The target was a bacterial peptidyl-prolyl cis-trans isomerase.

Target sequence: MKKIIPLLASLLLTLGTTTPHAETAIINTSEGIITCKLFTKDAPNTVANFVGLATGTKEFKDPKTSEIVKRPFYNGLIFHRVISGFMIQGGDPLGTGTGGPGYQFANENTNASFSKPGVLAMANAGPNTNGSQFFITVAPTPNLQGDYNVFGQVISGQEVADKISNVATDPLDKPITPVIIKSITIQK

Starting nanobody, numbered sequentially rather than by an antibody scheme: QVQLQESGGGLVQAGGSLRLSCAASGISLSILDMGWYRQAPGKEREFVAAINFIGSTRYADSVKGRFTISRDNAKNTVYLQMNSLKPEDTAVYYCAALGAASTSGFSYWGQGTQVTVSS

Backbone model:
């Protein structure tokens, strides 16, 4: 006579809390390096899109062939529109300001402040039209708040962005000597 | 609904002056880059002047020093002051607007106003 009480081993399934790691984008340009912290917590889908296009791990529609391809999207693209005292804009595979990756996606972080320079945000054609084009501010632009999907901040190389914004341009703000995105690399 | 309406065109003698206006409705100029373009008969539309939403200006070489673009955000209006007008400035003048960080090119166009410069 001895009752063996089975010890109920409570298996605590800890659902892993994802700890967002701050990702860093290193934008290597023909004018120097711009380094941005990416806002993975505040704009997870936007950061995933940018990282996937930058690293060549996301499919996109090739604008010349209409084929679905996978390669480093931003390599060899340009800053096609640069404005002194405002921003530099790039990431168009056509180099004209109207191109993209063949898809669009929703805004995520439109409440972020533009009160300081170095904001990294998606360019757009109205709400929820994010694609591949992005811009980096070189001045306070508080009147943009609410209208743009912010996904990062310059943490070094703001002087490179400032220099790019001041290059000689045509009447549509396109650099006369192309400013080239050589590569974008991602660090964890 | 966004609309751009040009005014101030007309007939002027060579060496004279005109001031064009472009009134915007349905959107604030404070978030727009604005430009003036012109089209002479039988020619392609060409750039004249632009002002971005922070106030920086650009001009075509053919008008630099003679034309001045400006904006009045309180009146939601952009102006083109045209001085020392020449017969080759004869064209239909169009106001155009572009979103600050746009992926759609020029989003809005006016209907145009005729400028005729007689010798």
């Amino acid at each position: 006579m001895k009752k063996i009480i089975p010890l109920l081993a409570s298996l605590l399934l800890t659902l892993g809390t994802t700890t967002p790691h701050a990702e860093t984008a290193i934008i290597n340009t023909s004018e120097g390096i711009i380094t941005c912290k990416l806002f993975t917590k505040d704009a997870p889908n936007t950061v995933a899109n940018f990282v996937g296009l930058a690293t060549g791990t996301k499919e996109f529609k090739d604008p010349k062939t209409s084929e679905i391809v996978k390669r480093p999207f931003y390599n060899g693209l340009i800053f096609h529109r640069v404005i002194s005292g405002f921003m530099i804009q790039g990431g168009d595979p056509l180099g004209t300001g109207t191109g993209g990756p063949g898809y669009q996606f929703a805004n995520e972080n439109t409440n972020a402040s533009f009160s300081k320079p170095g904001v990294l945000a998606m360019a757009n054609a109205g709400p929820n039209t994010n694609g591949s084009q992005f811009f980096i501010t070189v001045a306070p632009t508080p009147n943009l708040q609410g209208d743009y999907n912010v996904f990062g901040q310059v943490i070094s190389g703001q002087e490179v962005a400032d220099k790019i914004s001041n290059v000689a341009t045509d009447p549509l703000d396109k650099p006369i000597t192309p400013v080239i995105i050589k590569s974008i690399t991602i660090q964890k | 609904q966004v609309q751009l309406q040009e005014s101030g065109g007309g007939l002027v003698q060579a060496g004279g002056s005109l001031r064009l206006s472009c009134a915007a409705s349905g959107i604030s100029l404070s978030i727009l880059d604005m430009g003036w373009y012109r089209q002479a008969p039988g020619k392609e539309r060409e750039f004249v002047a632009a002002i971005n939403f922070i106030g920086s200006t650009r001009y075509a070489d053919s008008v630099k020093g003679r034309f001045t673009i400006s904006r009045d955000n309180a009146k939601n209006t952009v102006y083109l002051q045209m001085n020392s007008l020449k017969p080759e400035d004869t064209a239909v003048y169009y106001c155009a607007a572009l979103g600050a960080a746009s992926t759609s090119g020029f989003s809005y166009w006016g209907q145009g106003t005729q400028v005729t410069v007689s010798s």

All structures and outcomes here came from computation, not from experiment.

## Mutant 1: A101V

A101V was predicted to leave the binder about as potent as the starting design, which remained the baseline. In CDR3, Ala101 sat against the target's Ala123, Phe135 and Tyr148, with backbone hydrogen bonds to Asn124 and Tyr148. Valine kept all of this and also reached Phe86, Met87 and Gln89. This largely hydrophobic pocket apparently had room for a small branched side chain without rewarding it.

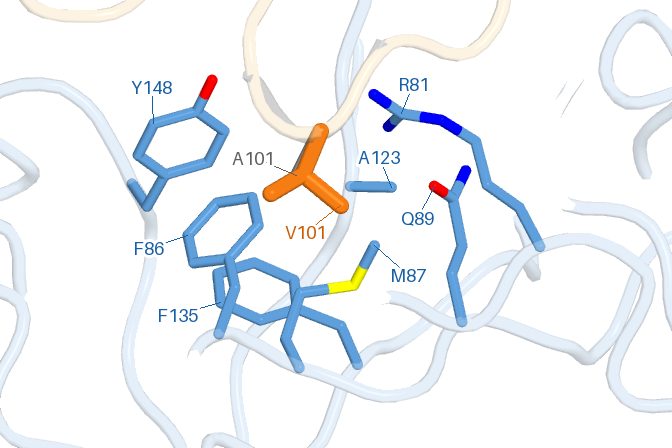
A101V, with the old side chain gray, the new one orange and target residues blue, including Phe86, Phe135 and Tyr148. Dashes in these pictures mark polar contacts in a single prediction; the text follows the consensus of the predictions, so the two can differ.

## Mutant 2: F53I

With F53I, the modelled complex seemed more tightly bound, and this became the baseline. The CDR2 phenylalanine had touched the target's Phe86 and Asn143. Isoleucine kept only Phe86, while the neighbouring binder residue, Ile54, gained contact with the target's Ile83. The smaller side chain may have let the loop settle against this hydrophobic patch.

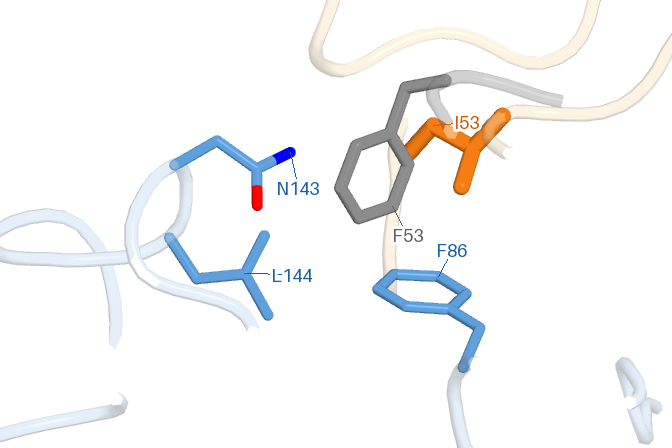
F53I beside the target's Phe86, Asn143 and Leu144.

## Mutant 3: I53F and I54N

I53F with I54N gave what was predicted to be a far poorer binder than the baseline. Ile53 had rested on the target's Phe86, and Ile54 on its Ile83 and Gly85, but the mutant could not be placed reliably. Since the starting design tolerated Phe53, I suspected the polar Asn54, although the pair did not isolate it.

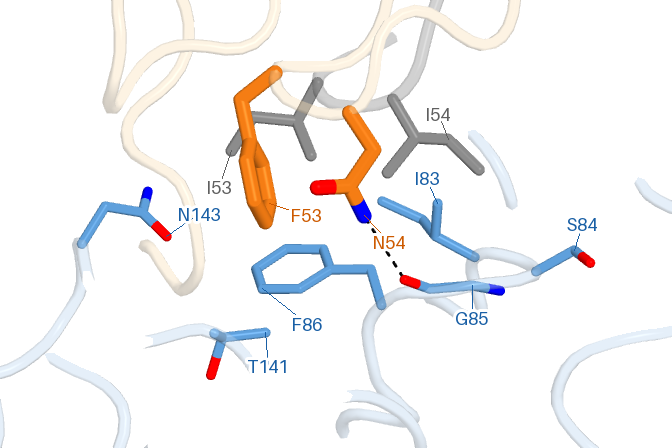
I53F and I54N, with the target's Ile83, Gly85 and Phe86.

## Mutant 4: A100F and T103Y

My short verdict on the prediction for A100F with T103Y: far worse. The binder shifted, and Phe100 occupied the target's Ala123, Phe135 and Tyr148 pocket, where the binder's Ala101 had been. Thr103 had hydrogen-bonded to the target's Asn124 and Ala125, whereas Tyr103 lay against its Gly100, Gln104 and Thr129. The rings were probably too bulky together for CDR3 to keep its register.

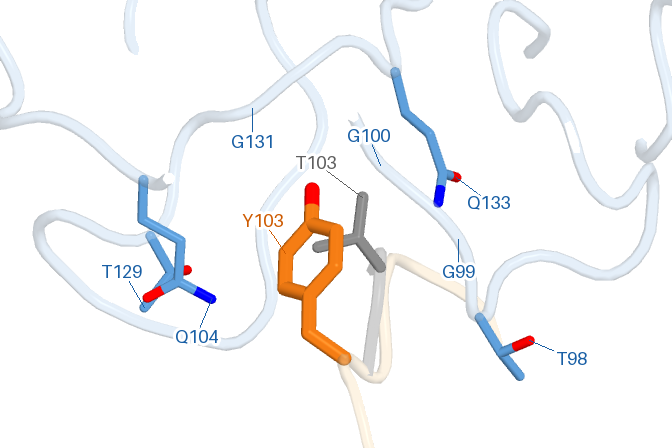
T103Y near the target's Gly100, Gln104 and Thr129, with the old binder laid onto the new pose.

## Mutant 5: D33L and S102Q

D33L and S102Q were predicted to make the binder less potent. In CDR1, leucine gave up Asp33's salt bridge to the target's Arg81, while Gln102 kept serine's backbone bond to the target's Gln89. The binder's Ser30 and Ala100 lost backbone bonds to the target's Asn143 and Arg81, respectively. The missing charge pair seemed the likelier cause.

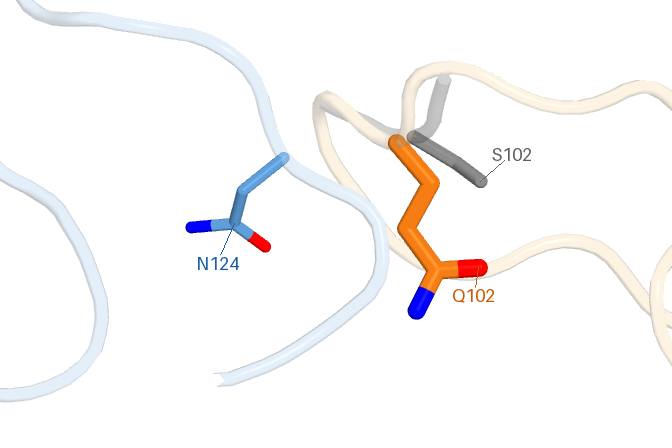
S102Q beside the target's Asn124.

## Mutant 6: I31N and G99D

With I31N and G99D, the computed complex seemed much more loosely bound. Ile31 had leaned on the target's Asn143, which Asn31 hardly reached. Asp99 kept glycine's backbone bond to the target's Arg81, but the binder's Ser30 and Ala101 lost theirs to Asn143 and Tyr148. A carboxylate may also have been unwelcome near the target's Asp147.

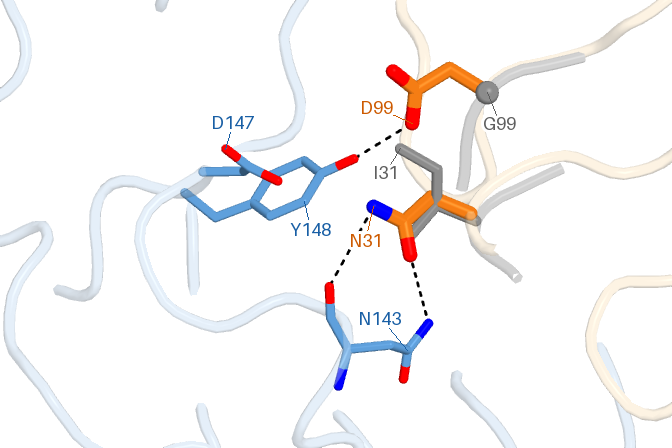
G99D and I31N, with the target's Asn143, Asp147 and Tyr148.

## Mutant 7: D33Y and S102L

D33Y with S102L likely made a far poorer binder, by the prediction. Tyr33 traded the salt bridge for packing around the target's Arg81 and a hydrogen bond to its Asp173. Leu102 entered the target pocket lined by Phe86, Met87 and Phe135, while the binder's Leu98 and Gly99 lost their hold on Arg81. The added packing apparently could not repay the lost charge pair and rearranged loop.

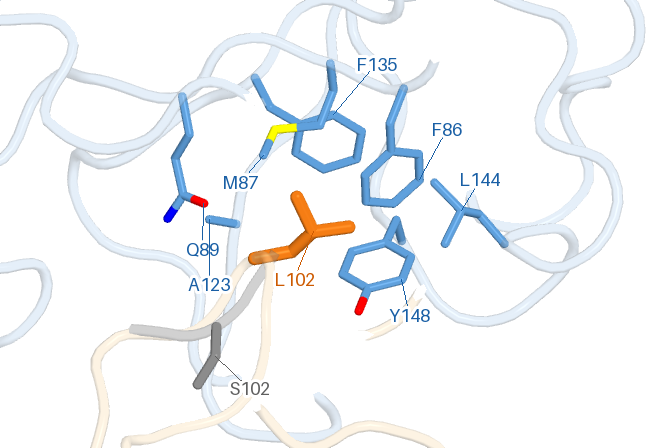
S102L among the target's Phe86, Met87, Phe135, Leu144 and Tyr148.

## Mutant 8: I54N and R58K

In a word, the prediction for I54N with R58K was worse. Asn54 exchanged packing on the target's Ile83 and Gly85 for a hydrogen bond to its Ser84 backbone. Lys58, also in CDR2, preserved arginine's contacts with the target's Thr169, Asp170 and Pro171. That again suggested, without proving it, a preference for a hydrophobic residue at position 54.

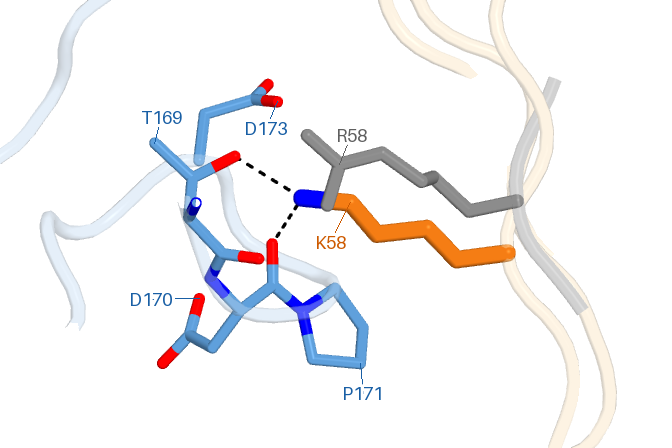
R58K beside the target's Thr169, Asp170, Pro171 and Asp173.

## Mutant 9: I31R and L98R

I31R and L98R were predicted to render the binder more potent, and both joined the baseline. Arg31 replaced packing on the target's Asn143 with a salt bridge to its Asp147, a plausible source of the gain. In CDR3, Arg98 lay against the target's Arg81 as leucine had, despite their like charges. The binder's Asp33 also no longer sat close to the target's Asp173, perhaps easing a repulsion.

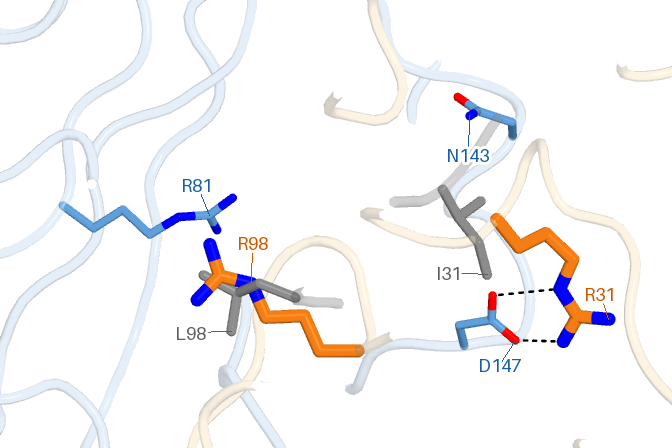
I31R and L98R, with the target's Arg81, Asn143 and Asp147.

## Mutant 10: D33T and A100L

With D33T and A100L, the modelled complex seemed more loosely bound. Thr33 reduced the salt bridge with the target's Arg81 to a hydrogen bond. Leu100 kept alanine's contacts and added the target's Leu144, but the binder's Ile54 came off the target's Phe86. A neutral hydroxyl was probably a weak substitute for the carboxylate.

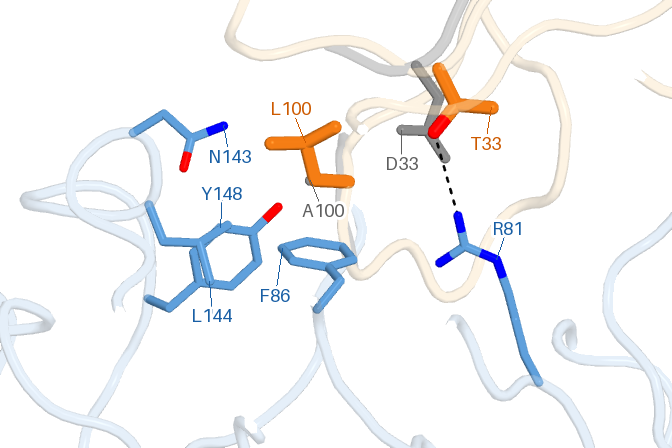
A100L and D33T, with the target's Arg81, Phe86 and Leu144.

## Mutant 11: Y59F and T103V

Y59F with T103V was predicted to be on par with the baseline, and neither was kept. Tyr59 in CDR2 had only grazed the target's Pro171, and phenylalanine made no lasting contact. Val103 lost threonine's side-chain hydrogen bonds to the target's Asn124 and Ala125 but kept the packing and the backbone pairing with Asn124. Shape seemed to matter more here than the hydroxyl.

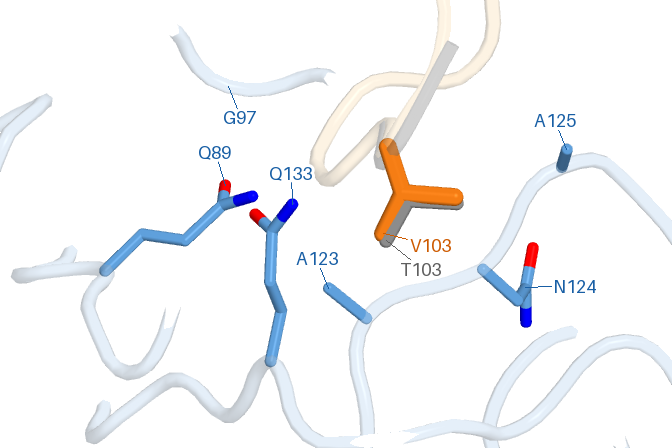
T103V against the target's Ala123, Asn124, Ala125 and Gln133.

## Mutant 12: R98Y

Summed up briefly, the computed result for R98Y was far worse. Tyrosine still lay against the target's Arg81 and removed the like-charge pairing, yet the binder's Ala100 and Ala101 lost backbone bonds to the target's Arg81 and Tyr148. The binder's Asp33 was again close to the target's Asp173. I inferred that Arg98 helped support the loop and perhaps offset those acids.

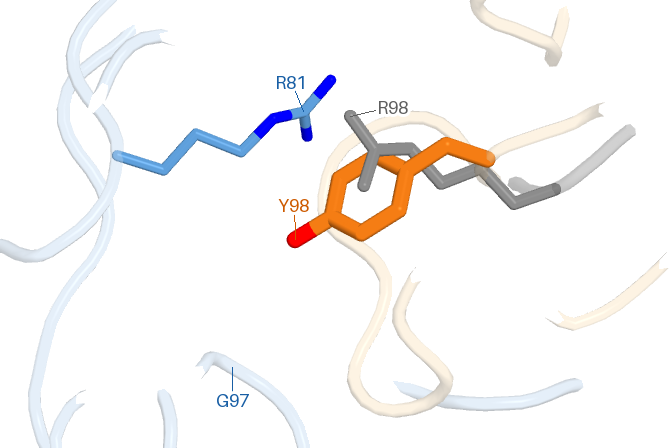
R98Y beside the target's Arg81 and Gly97.

## Mutant 13: I53F

I53F was predicted to leave the binder about equally potent, so Ile53 stayed. Isoleucine by now touched the target's Phe86 and Leu144, and phenylalanine added Thr141 and Asn143. Isoleucine's earlier advantage thus seemed to depend on the surrounding sequence, in a way the contacts did not explain.

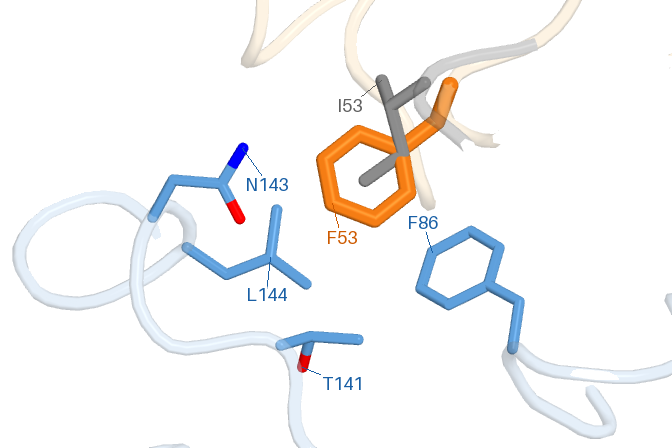
I53F against the target's Phe86, Thr141, Asn143 and Leu144.

## Mutant 14: R31H and S102M

With R31H and S102M, the predicted complex seemed far more loosely bound. His31, shorter and mostly uncharged, lost the salt bridge to the target's Asp147. Met102 gave up the backbone bond to the target's Gln89 and lay against its Asn124 and Ala125 instead. Either lost polar anchor could have contributed.

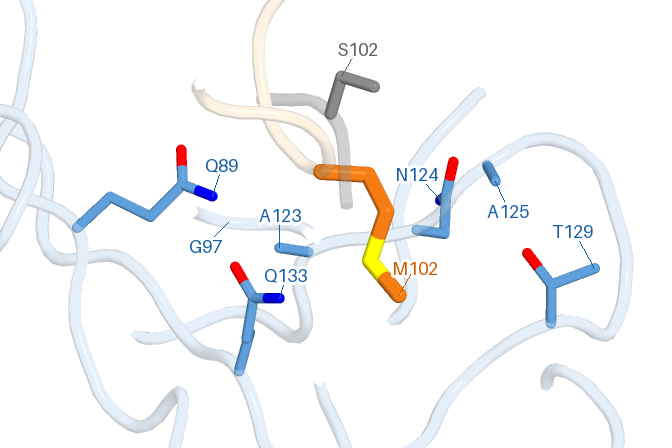
S102M near the target's Gln89, Asn124 and Ala125.

## Mutant 15: A101Y

A101Y gave a binder expected to be far poorer than the baseline. Tyrosine contacted the target's Phe86, Leu144 and Tyr148 but lost alanine's contact with Phe135 and its backbone bonds to Asn124 and Tyr148. The binder shifted, and its Ser102 let go of the target's Gln89. The pocket that had accepted valine apparently could not take this ring with the backbone in place.

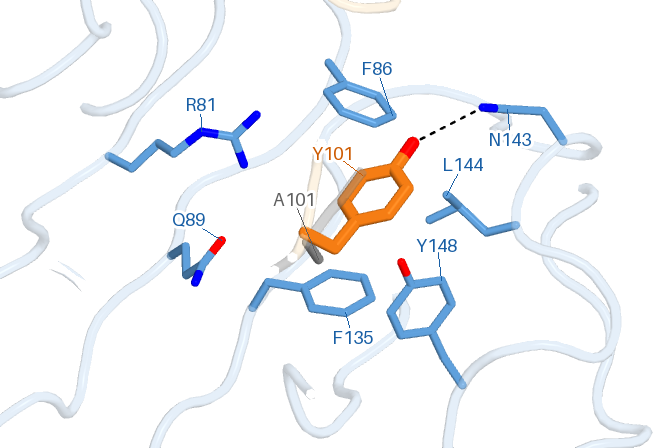
A101Y among the target's Phe86, Phe135, Leu144 and Tyr148.

## Mutant 16: G99R and A100P

My one word for the prediction on G99R with A100P was better, and both entered the baseline. Gly99 had scarcely met the target, whereas Arg99 lay along its Ala125 and Gly126 and hydrogen-bonded to Asn124 and the Asp147 backbone. Pro100 kept the backbone bond to the target's Arg81 and the contact with Phe86, lost the bond to Tyr148 and reached Leu144. Arginine's reach and proline's rigidity may both have helped.

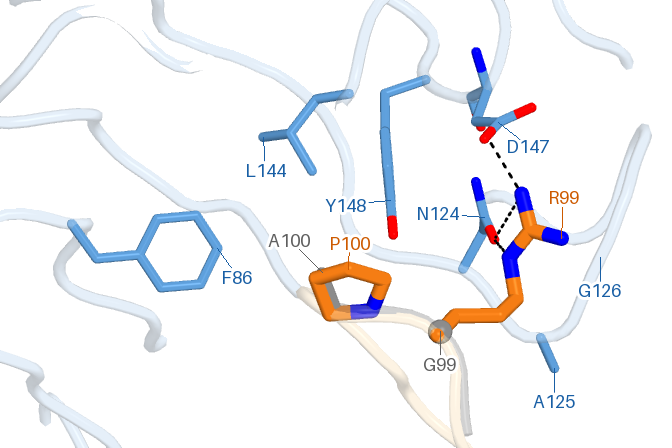
A100P and G99R, with the target's Phe86, Asn124, Leu144 and Asp147.

## Mutant 17: N52F and S104I

N52F and S104I were predicted to render the binder less potent. Both original residues had been marginal to the interface. Phe52 in CDR2 now met the target's Ile83 and Asp173, and Ile104 in CDR3 its Ala125. However, the binder's Ile54 and Arg99 lost the target's Gly85 and Ala125, respectively, so the larger side chains may have crowded out useful neighbours.

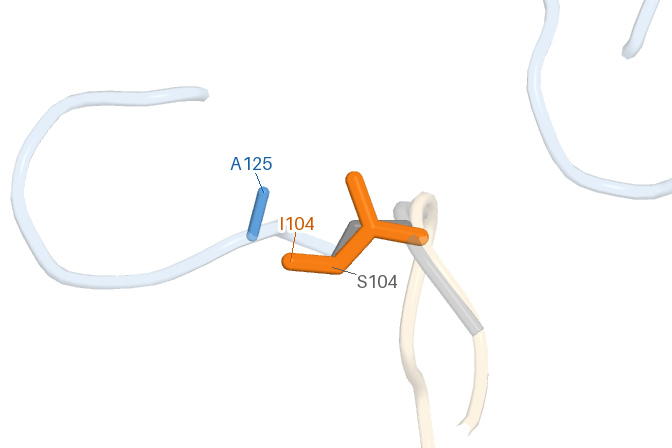
S104I beside the target's Ala125.

## Mutant 18: R98W and R99H

With R98W and R99H, the modelled complex seemed much more loosely bound. Trp98 only brushed the target's Arg81, and His99 lost arginine's whole network with the target's Asn124, Ala125, Gly126 and Asp147. That loss probably mattered, though R98Y had shown that replacing Arg98 alone could be costly.

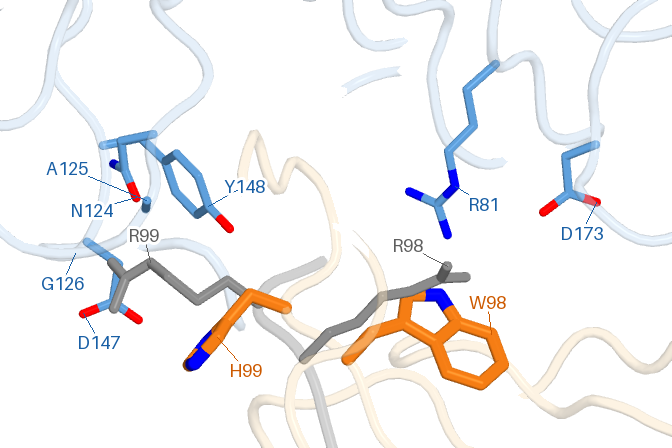
R99H and R98W, with the target's Arg81, Asn124, Ala125 and Asp147.

## The resulting design

The best design carried I31R, F53I, L98R, G99R and A100P. It was predicted to bind far better than the start, with a confidently modelled interface.

Final sequence: QVQLQESGGGLVQAGGSLRLSCAASGISLSRLDMGWYRQAPGKEREFVAAINIIGSTRYADSVKGRFTISRDNAKNTVYLQMNSLKPEDTAVYYCAARRPASTSGFSYWGQGTQVTVSS

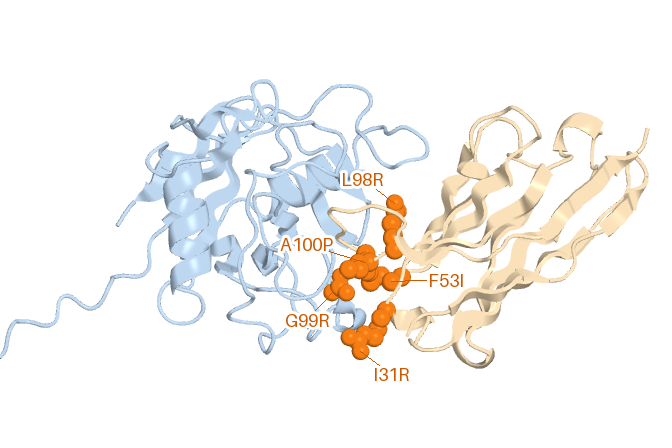
The whole final complex, with the target pale blue, the binder pale orange and side chains that differ from the start as orange spheres.

## What this target wants from a binder

The predictions favored a compact CDR3 tip at positions 100 to 103, with its backbone hydrogen-bonded to the target's Arg81, Gln89, Asn124 and Tyr148. That meant proline or alanine at 100, alanine or valine at 101, serine at 102, and threonine or valine at 103.

Around the tip they favored charged binder residues: Arg31 for the target's Asp147, Asp33 for its Arg81, Arg99 along its Asn124 loop, and Arg98 despite the nearby positive charge. In CDR2 they favored hydrophobic side chains at 53 and 54, against the target's Phe86 patch.

They disfavored aromatic rings in the tip or at 98, and combinations that removed either salt bridge at 31 or 33, made 54 polar, or added bulk at 102 or at 52 and 104. Extra packing generally did not make up for losing the binder's polar anchors.